Designing a minibinder against a bacterial thioesterase domain-containing protein

The target, a thioesterase domain-containing protein from bacteria: MNDADTRLVSVLDSIPYARFLGIKAELAGDEMTAVLPFAQHIVGNPMLPAIHGGVLGAFMEMTALAQLSVAAPMKRQPRTIDVSIEYLRSGRPQTTYARASIKKLGRRIANVHVEAWQETRSAPIATLRGLFLVAPSED

The starting minibinder, 72 residues long: GKEIRIEVPREVIREFNAIRRALGLPPTGPVLQYVDNLRRRAFGHFPKRLRIAMEFDEDTGELVHVSITLFN

This is the structural model for those sequences.
């Protein structure tokens, strides 16, 4: 297991809510895809039905935090400062995927965008863009 | 569109810190539940777009300020 894989396992294990939701990650090299399995307890509107927006938001936030930990070793865990979330379409009762793109990784601040999708990445159901407090290790 | 700015009261921020520590939630976890609770009392729909800005105490890691903007 390489250093990036070790950091990914460590960050996901350190977030009890990620374990509660059953969030998994699939790595292909340094590209990470987060996976939120469907379960009835994540439904927000049972009449549609639709996945709760708060669950999707937390899923995307955890995806960003995990991607930062994969990208570089950190002196301290990254911390969310500011996020903007857009819900583009209802999350159907099926598996949801997300990917984070680090737009900038500075010494103190990272800018990360996340897209979540169900069927195809080109038609995301929600997006997040955020600023995160980071502390990359030197060397 | 219309936007609503919410400055989260200090008592609620203390609750966020307690919930976050107890449940291991990411920082936005309790905030998004708070938004959902406010919305259910008023309208029953989760906002289409929102922004959350947070400030932390650097020594303790506790949330000390949270503002929420809800967009139409």
């Amino acid at each position: 297991m390489n250093d990036a894989d070790t950091r990914l396992v460590s960050v996901l294990d350190s977030i009890p809510y990620a374990r509660f939701l059953g969030i998994k990650a699939e790595l292909a090299g340094d590209e990470m895809t987060a996976v939120l399995p469907f379960a009835q307890h994540i439904v927000g509107n049972p009449m549609l039905p639709a996945i709760h927006g708060g669950v999707l938001g937390a899923f995307m936030e955890m995806t960003a935090l995990a991607q930062l930990s994969v990208a570089a070793p950190m002196k301290r865990q990254p911390r969310t400062i500011d996020v903007s979330i857009e819900y583009l379409r209802s999350g159907r009762p099926q598996t949801t995927y997300a990917r984070a793109s680090i737009k900038k990784l500075g010494r103190r601040i990272a800018n990360v965008h996340v897209e979540a999708w169900q069927e195809t990445r080109s038609a995301p159901i929600a997006t997040l863009r955020g600023l995160f407090l980071v502390a990359p290790s030197e060397d | 569109g219309k936007e609503i700015r919410i400055e989260v009261p200090r008592e609620v921020i203390r609750e966020f810190n307690a919930i976050r520590r107890a449940l291991g939630l990411p920082p936005t976890g309790p905030v998004l539940q708070y938004v959902d609770n406010l919305r259910r009392r008023a309208f029953g729909h989760f906002p289409k777009r929102l922004r959350i800005a947070m400030e932390f105490d650097e020594d303790t890691g506790e949330l000390v300020h949270v503002s929420i903007t809800l967009f139409n």

The target site combines a strand running from Arg79 to Tyr87, a helical surface spanning Gly53 to Leu65, and the nearby Tyr17 and His52. The binder pairs its second strand with the target strand, while its second helix and neighbouring loops cover the remaining surface. Below, target residues are labelled as such, and all others belong to the binder.

All structures and binding outcomes described here come from computation, and none from measurement. Each variant is made from, and compared with, the baseline, meaning the best design so far.

1. With p.Phe46Trp, predicted affinity is essentially unchanged. Phe46 sits in a loop and rests against target Gly53 and Tyr87. The larger tryptophan ring keeps only the tyrosine contact, so its extra surface brings no evident benefit in this setting. The starting design remains the baseline.

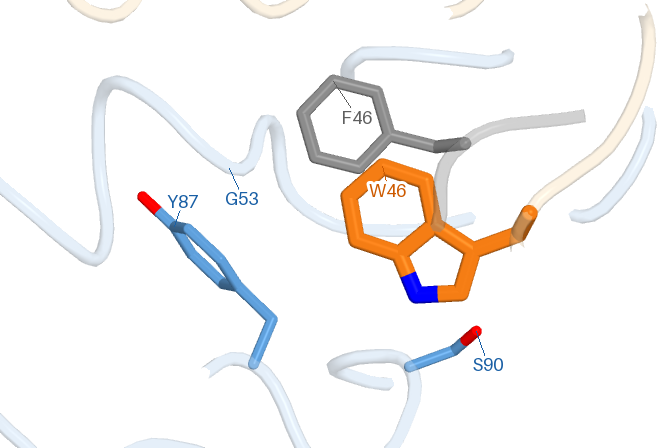
The p.Phe46Trp replacement near target Gly53, Tyr87 and Ser90, with the old binder laid onto the new pose, the old side chain gray, the new one orange and target residues blue. Dashes in these pictures mark polar contacts in a single prediction; the text follows the consensus of the predictions, so the two can differ.

2. The replacement p.Lys48Arg ranks level with the baseline and is not kept. Either residue at this second-strand position forms a backbone hydrogen bond with target Tyr87. A bond between main-chain atoms can plausibly survive the exchange of one long, positive side chain for another.

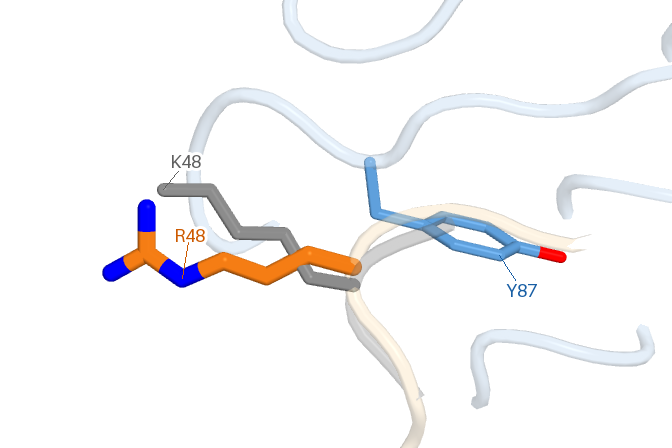
The p.Lys48Arg replacement beside target Tyr87.

3. With p.Phe56Lys, the modelled interaction gets weaker. Phe56, on the second strand, only grazes target Arg79 and Thr80, and lysine grazes just the arginine. Elsewhere, Pro26 loses target Glu61 and Met62, and Pro27 loses target Thr80. The aromatic ring may help support that loop, and a positive charge may be unwelcome beside an arginine. Phe56 stays.

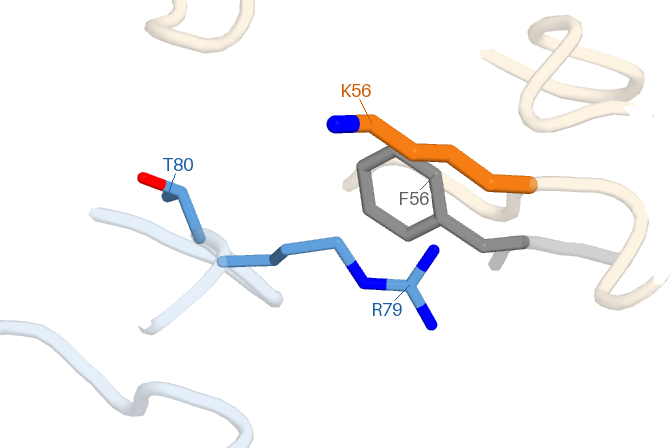
The p.Phe56Lys replacement with target Arg79 and Thr80.

4. The variant p.Pro26Leu brings neither a predicted gain nor a loss. The loop proline lies against target Tyr17, Ala58, Glu61 and Met62. Leucine keeps the latter pair and trades the others for target Ile15 and Leu65. Meanwhile, Pro27 leaves target Thr80, and Thr28 loses its backbone hydrogen bond to target Glu61. New hydrophobic contacts may offset a less well seated loop, and proline is retained.

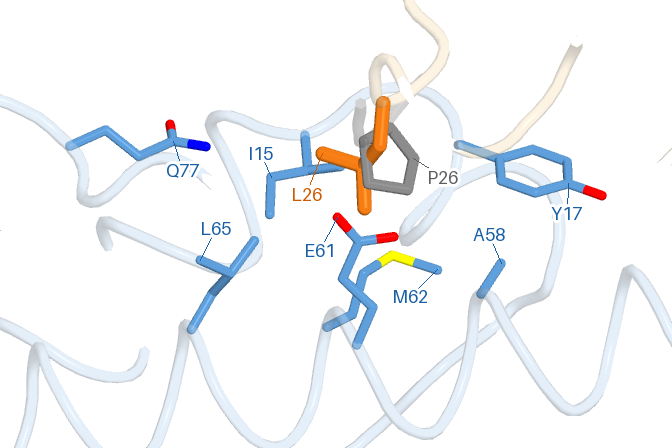
The p.Pro26Leu replacement among target Ile15, Tyr17, Ala58, Glu61, Met62 and Leu65.

5. For p.Asp36Ser/p.Leu50Asn/p.Arg51Tyr/p.Phe56Gly, predicted affinity falls sharply, and the set is dropped. In the baseline, Asp36 on the second helix hydrogen-bonds to target His52. Along the strand, Leu50 pairs with and leans on target Ile85, Arg51 forms a salt bridge with target Asp82, and Phe56 lies near target Arg79. The variant cannot be placed reliably on the target, so its contacts are unknown and no single replacement can be blamed.

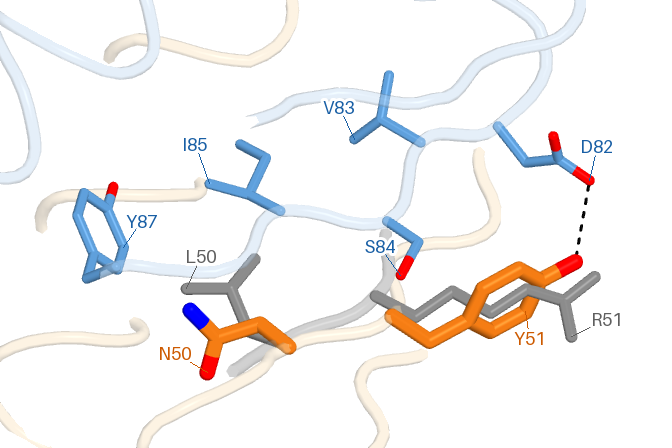
The p.Leu50Asn/p.Arg51Tyr replacements with target Asp82, Val83, Ser84, Ile85 and Tyr87.

6. The pair p.Thr28Arg/p.Lys48Leu is expected to reduce affinity. Thr28, on the second helix, hydrogen-bonds to target Glu61 through both backbone and side chain. Arginine bonds to target Thr80 instead, Leu48 lacks the backbone bond to target Tyr87, and the binder adopts a different pose. A short hydroxyl side chain may suit the glutamate better than a long positive one, although these replacements are not separated. Neither is kept.

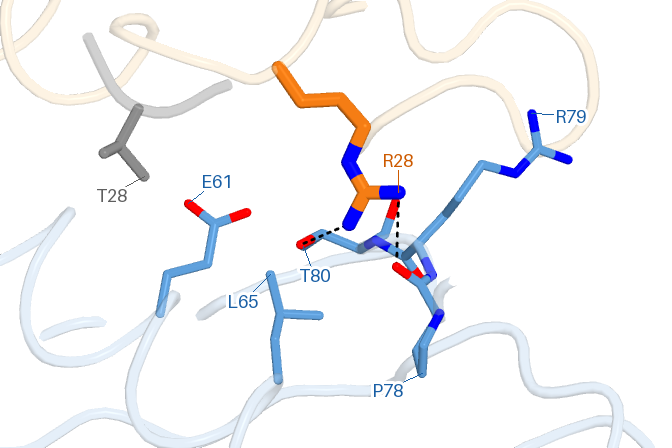
The p.Thr28Arg replacement near target Glu61, Leu65, Arg79 and Thr80, with the old binder overlaid on the new pose.

7. With p.Leu50Met, the modelled interaction is about as strong as before. The pose shifts, however, and position 50 transfers both its backbone bond and its packing from target Ile85 to target Tyr87. Arg51 gains a salt bridge to target Glu86, while Pro26 and Pro27 lose contacts. The strand appears able to slide into another pairing of similar merit. The baseline stands.

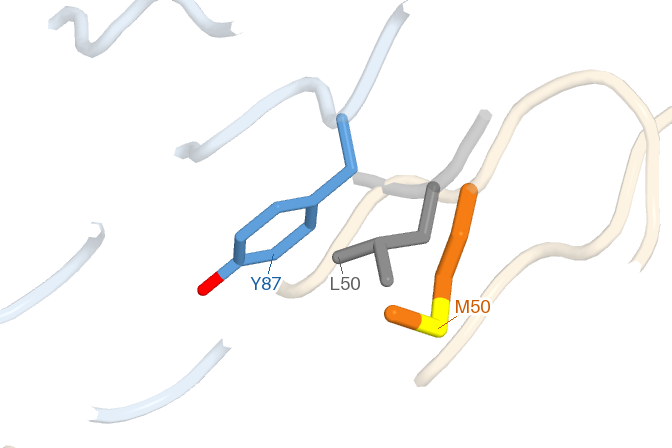
The p.Leu50Met replacement beside target Tyr87, with the old binder superposed on the new pose.

8. The variant p.Asp36Ser/p.Arg49His/p.Arg51Asn/p.Ile52Asp ranks lower and is set aside. Ser36 lacks the hydrogen bond to target His52, and removing the arginines removes salt bridges to target Glu86 and Asp82. In a shifted pose, Asn51 bonds to target Ser84 and Ile85. Position 52 gives up its pairing and hydrophobic contact with target Val83 for bonds to target Ile85 and Tyr87. The new polar contacts apparently do not repay what is lost.

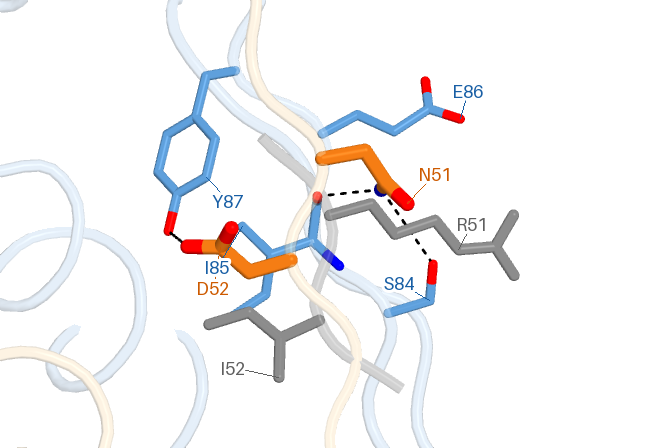
The p.Arg51Asn/p.Ile52Asp replacements along target Ser84 to Tyr87, with the old binder laid onto the new pose.

9. Predicted affinity holds steady with p.Leu50Ala/p.Ala53Lys. As in variant 7, position 50 moves from target Ile85 to target Tyr87, and Arg51 gains a salt bridge to target Glu86. Ala53, also on the strand, only brushes target Ile81 and Asp82, whereas lysine lies against target Ser84. Lost contacts at Pro26, Pro27 and Phe46 may balance these additions, and the pair is not adopted.

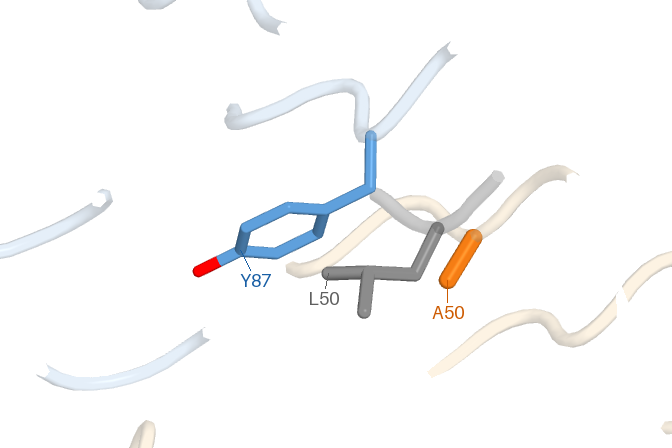
The p.Leu50Ala replacement near target Tyr87, with the old binder overlaid on the new pose.

10. The pair p.Leu25Met/p.Phe46Trp gives a large predicted gain and becomes the baseline. Met25 keeps the loop's contact with target Tyr17. Trp46 now spreads over target His52, Gly53, Gly54 and Tyr87 and hydrogen-bonds to that tyrosine, although Arg49 loses its salt bridge to target Glu86. Glycines leave backbone exposed, which suits a broad, flat ring. Yet tryptophan alone makes no difference in variant 1, so the gain seems to need Met25, acting either by itself or with Trp46.

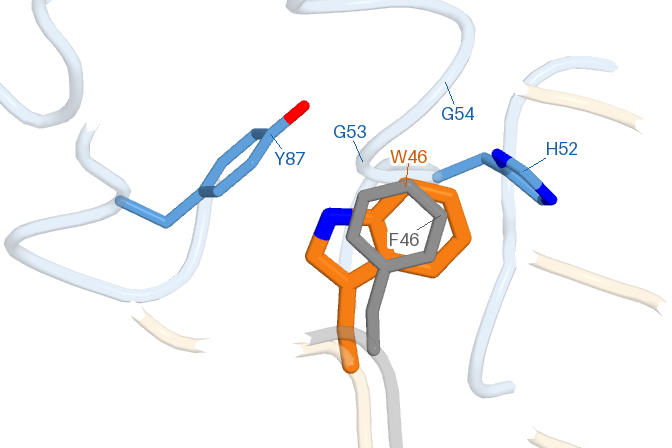
The p.Phe46Trp replacement with target His52, Gly53, Gly54 and Tyr87.

11. The replacement p.Arg51Gln leaves the ranking about where it is. Glutamine gives up the salt bridge to target Asp82 and rests on target Ser84, while Leu50 loses its packing against target Ile85. The salt bridge therefore seems dispensable, as ion pairs competing with water often are. Arg51 remains in the baseline.

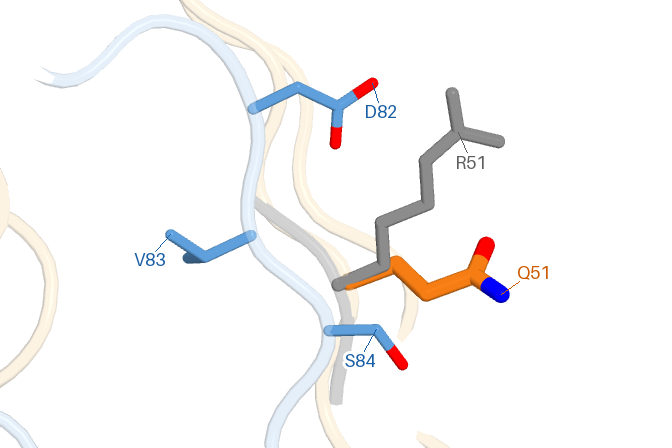
The p.Arg51Gln replacement alongside target Asp82, Val83 and Ser84.

12. With p.Leu50Val, predicted affinity rises, and valine is carried forward. In the baseline, Leu50 presses against target Ile85 and Tyr87. Valine keeps only the backbone bond to target Ile85, so the contacts do not explain the gain. One possibility is that its branching close to the backbone favors the strand conformation, a feature that leucine, methionine, alanine and asparagine lack.

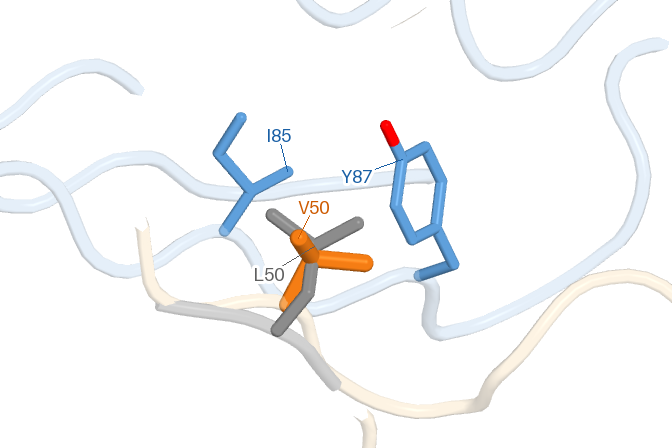
The p.Leu50Val replacement near target Ile85 and Tyr87.

13. A predicted loss follows p.Ala53Asp. Alanine makes only light contact with target Ile81 and Asp82, whereas aspartate brings its negative charge right up to target Asp82. Repulsion is the likely cause, and added packing between Arg51 and that target residue does not make up for it. The baseline keeps alanine.

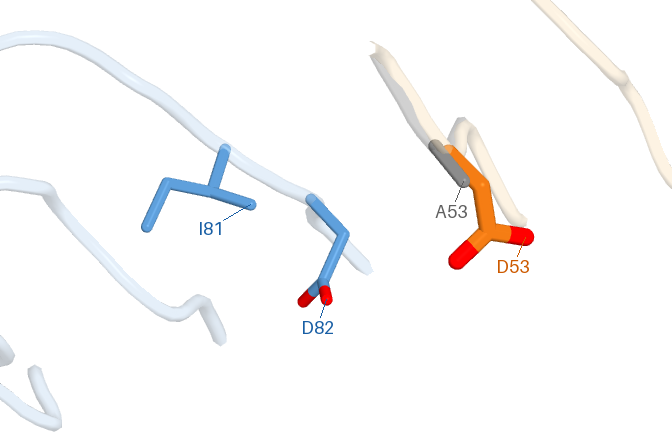
The p.Ala53Asp replacement with target Ile81 and Asp82.

14. With p.Gly24Ile/p.Thr28Glu/p.Leu32Lys/p.Ala53Met, the modelled interaction gets much weaker. Loop position 24 loses its backbone bond to target Tyr17, position 28 its bonds to target Glu61, and helix position 32 its packing over target Gly54 and Gly57. Met53 touches target Asp82, but the pose shifts and Pro26 and Pro27 lose contacts. An acid facing a glutamate and a lysine on a nonpolar patch are both plausible causes. The set is discarded.

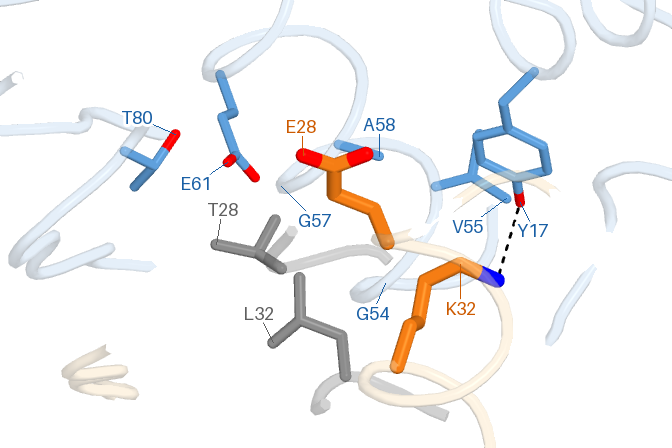
The p.Thr28Glu/p.Leu32Lys replacements near target Tyr17, Gly54, Gly57, Glu61 and Thr80.

15. The variant p.Met25Ile/p.Pro27Ala/p.Arg39Met/p.Met54Leu ranks far lower and is not kept. Position 25 leaves target Tyr17, position 27 leaves target Thr80, and Pro26 loses much of its packing as the pose shifts. Leu54 preserves the contacts with target Thr80 and Ile81, and helix position 39 has no lasting target contact in either form. This pattern points to the loop replacements, perhaps through altered shape and rigidity, without isolating them.

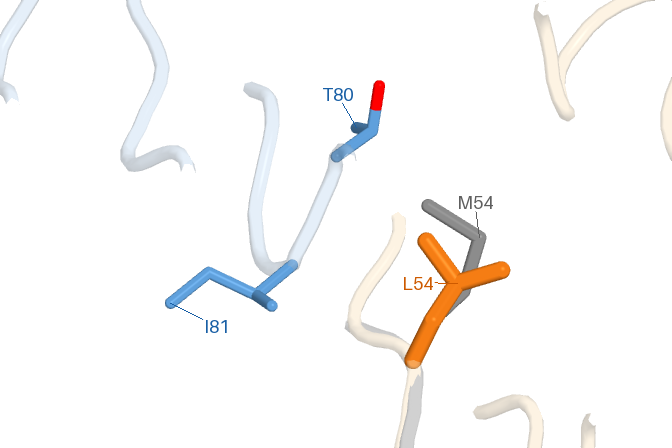
The p.Met54Leu replacement beside target Thr80 and Ile81.

16. The set p.Asn37Tyr/p.Ala53Gln/p.Met54Gln/p.Asn72Ser is expected to enhance affinity and becomes the baseline. Gln54 keeps the backbone pairing with target Ile81 and exchanges methionine's packing against target Thr80 for a hydrogen bond to that residue's backbone. Gln53 only skims the target, and positions 37 and 72 make no persistent contact. Thr28 gains packing against target Thr80, as does Phe56 against target Ile81. The new hydrogen bond is a reasonable explanation, but the credit belongs to the whole set.

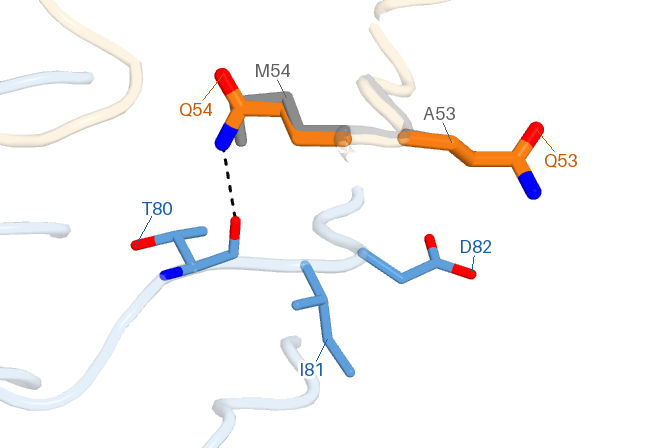
The p.Ala53Gln/p.Met54Gln replacements with target Thr80, Ile81 and Asp82.

17. The replacement p.Glu58Asp makes no appreciable difference to predicted affinity. Either acid at this loop position has only marginal contact with target Arg79, so shortening the side chain while keeping its charge probably disturbs little. Glu58 stays.

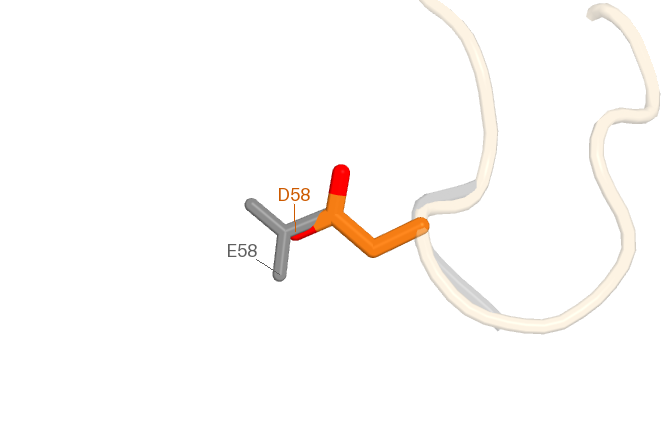
The p.Glu58Asp replacement, with no target residue near enough to be drawn.

18. For p.Leu23Met/p.Trp46Glu, the predicted loss is large, and the pair is rejected. Position 23, on the first helix, remains at the fringe of target Pro16 and Tyr17. Glu46, however, keeps none of the tryptophan's packing against target His52, Gly53, Gly54 and Tyr87. Exchanging a broad ring for a flexible, charged side chain is the likelier cause, though it is not tested alone.

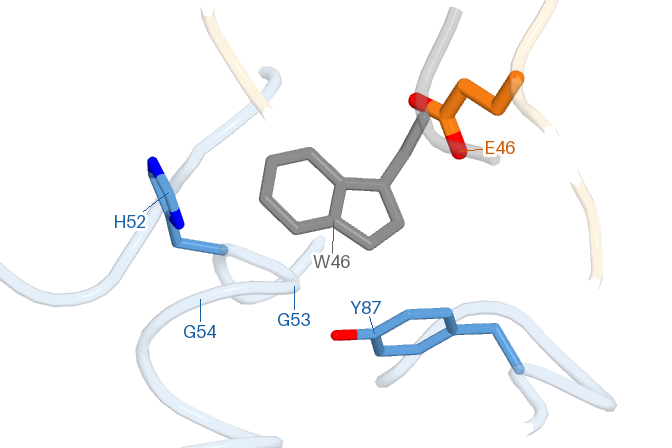
The p.Trp46Glu replacement near target His52, Gly53, Gly54 and Tyr87.

The best design overall is variant 16, which ranks far above the start and has a confidently predicted interface. It carries p.Leu25Met/p.Asn37Tyr/p.Phe46Trp/p.Leu50Val/p.Ala53Gln/p.Met54Gln/p.Asn72Ser.

Its sequence is: GKEIRIEVPREVIREFNAIRRALGMPPTGPVLQYVDYLRRRAFGHWPKRVRIQQEFDEDTGELVHVSITLFS

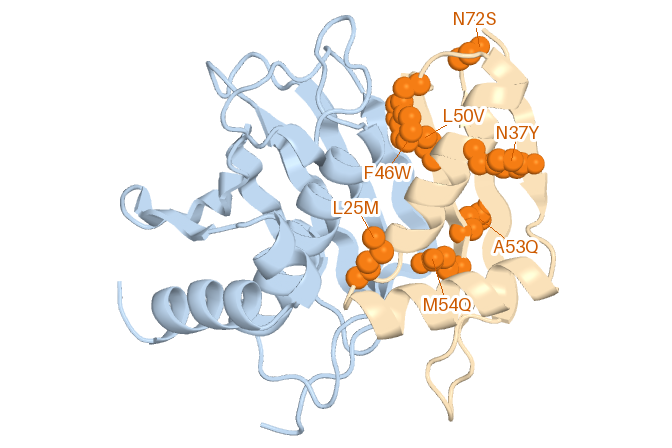
The whole final complex, with the target pale blue, the binder pale orange and side chains that differ from the start shown as orange spheres.

The predictions favor a binder whose strand pairs with target Tyr87, Ile85, Val83 and Ile81 through the backbones of positions 48, 50, 52 and 54. Valine is preferred to leucine at 50. The best design also has hydrophobic Ile52 and glutamines at 53 and 54, though these are never assessed singly, while the salt bridge from Arg51 appears optional.

Beside the strand, the favored arrangement combines Trp46 over target His52, Gly53, Gly54 and Tyr87 with Met25 against target Tyr17. It keeps Gly24, Pro26 and Pro27 in a close-fitting loop, the small hydrogen-bond donor Thr28 at target Glu61, nonpolar Leu32 over the target's helical glycines, and the acceptor Asp36 at target His52.

The predictions disfavor aspartate at 53 and lysine in place of the aromatic ring at 56. With less certainty, because the evidence comes from combined replacements, they also argue against charges at 28, 32, 46 or 52 and against reshaping the loop at 25 and 27.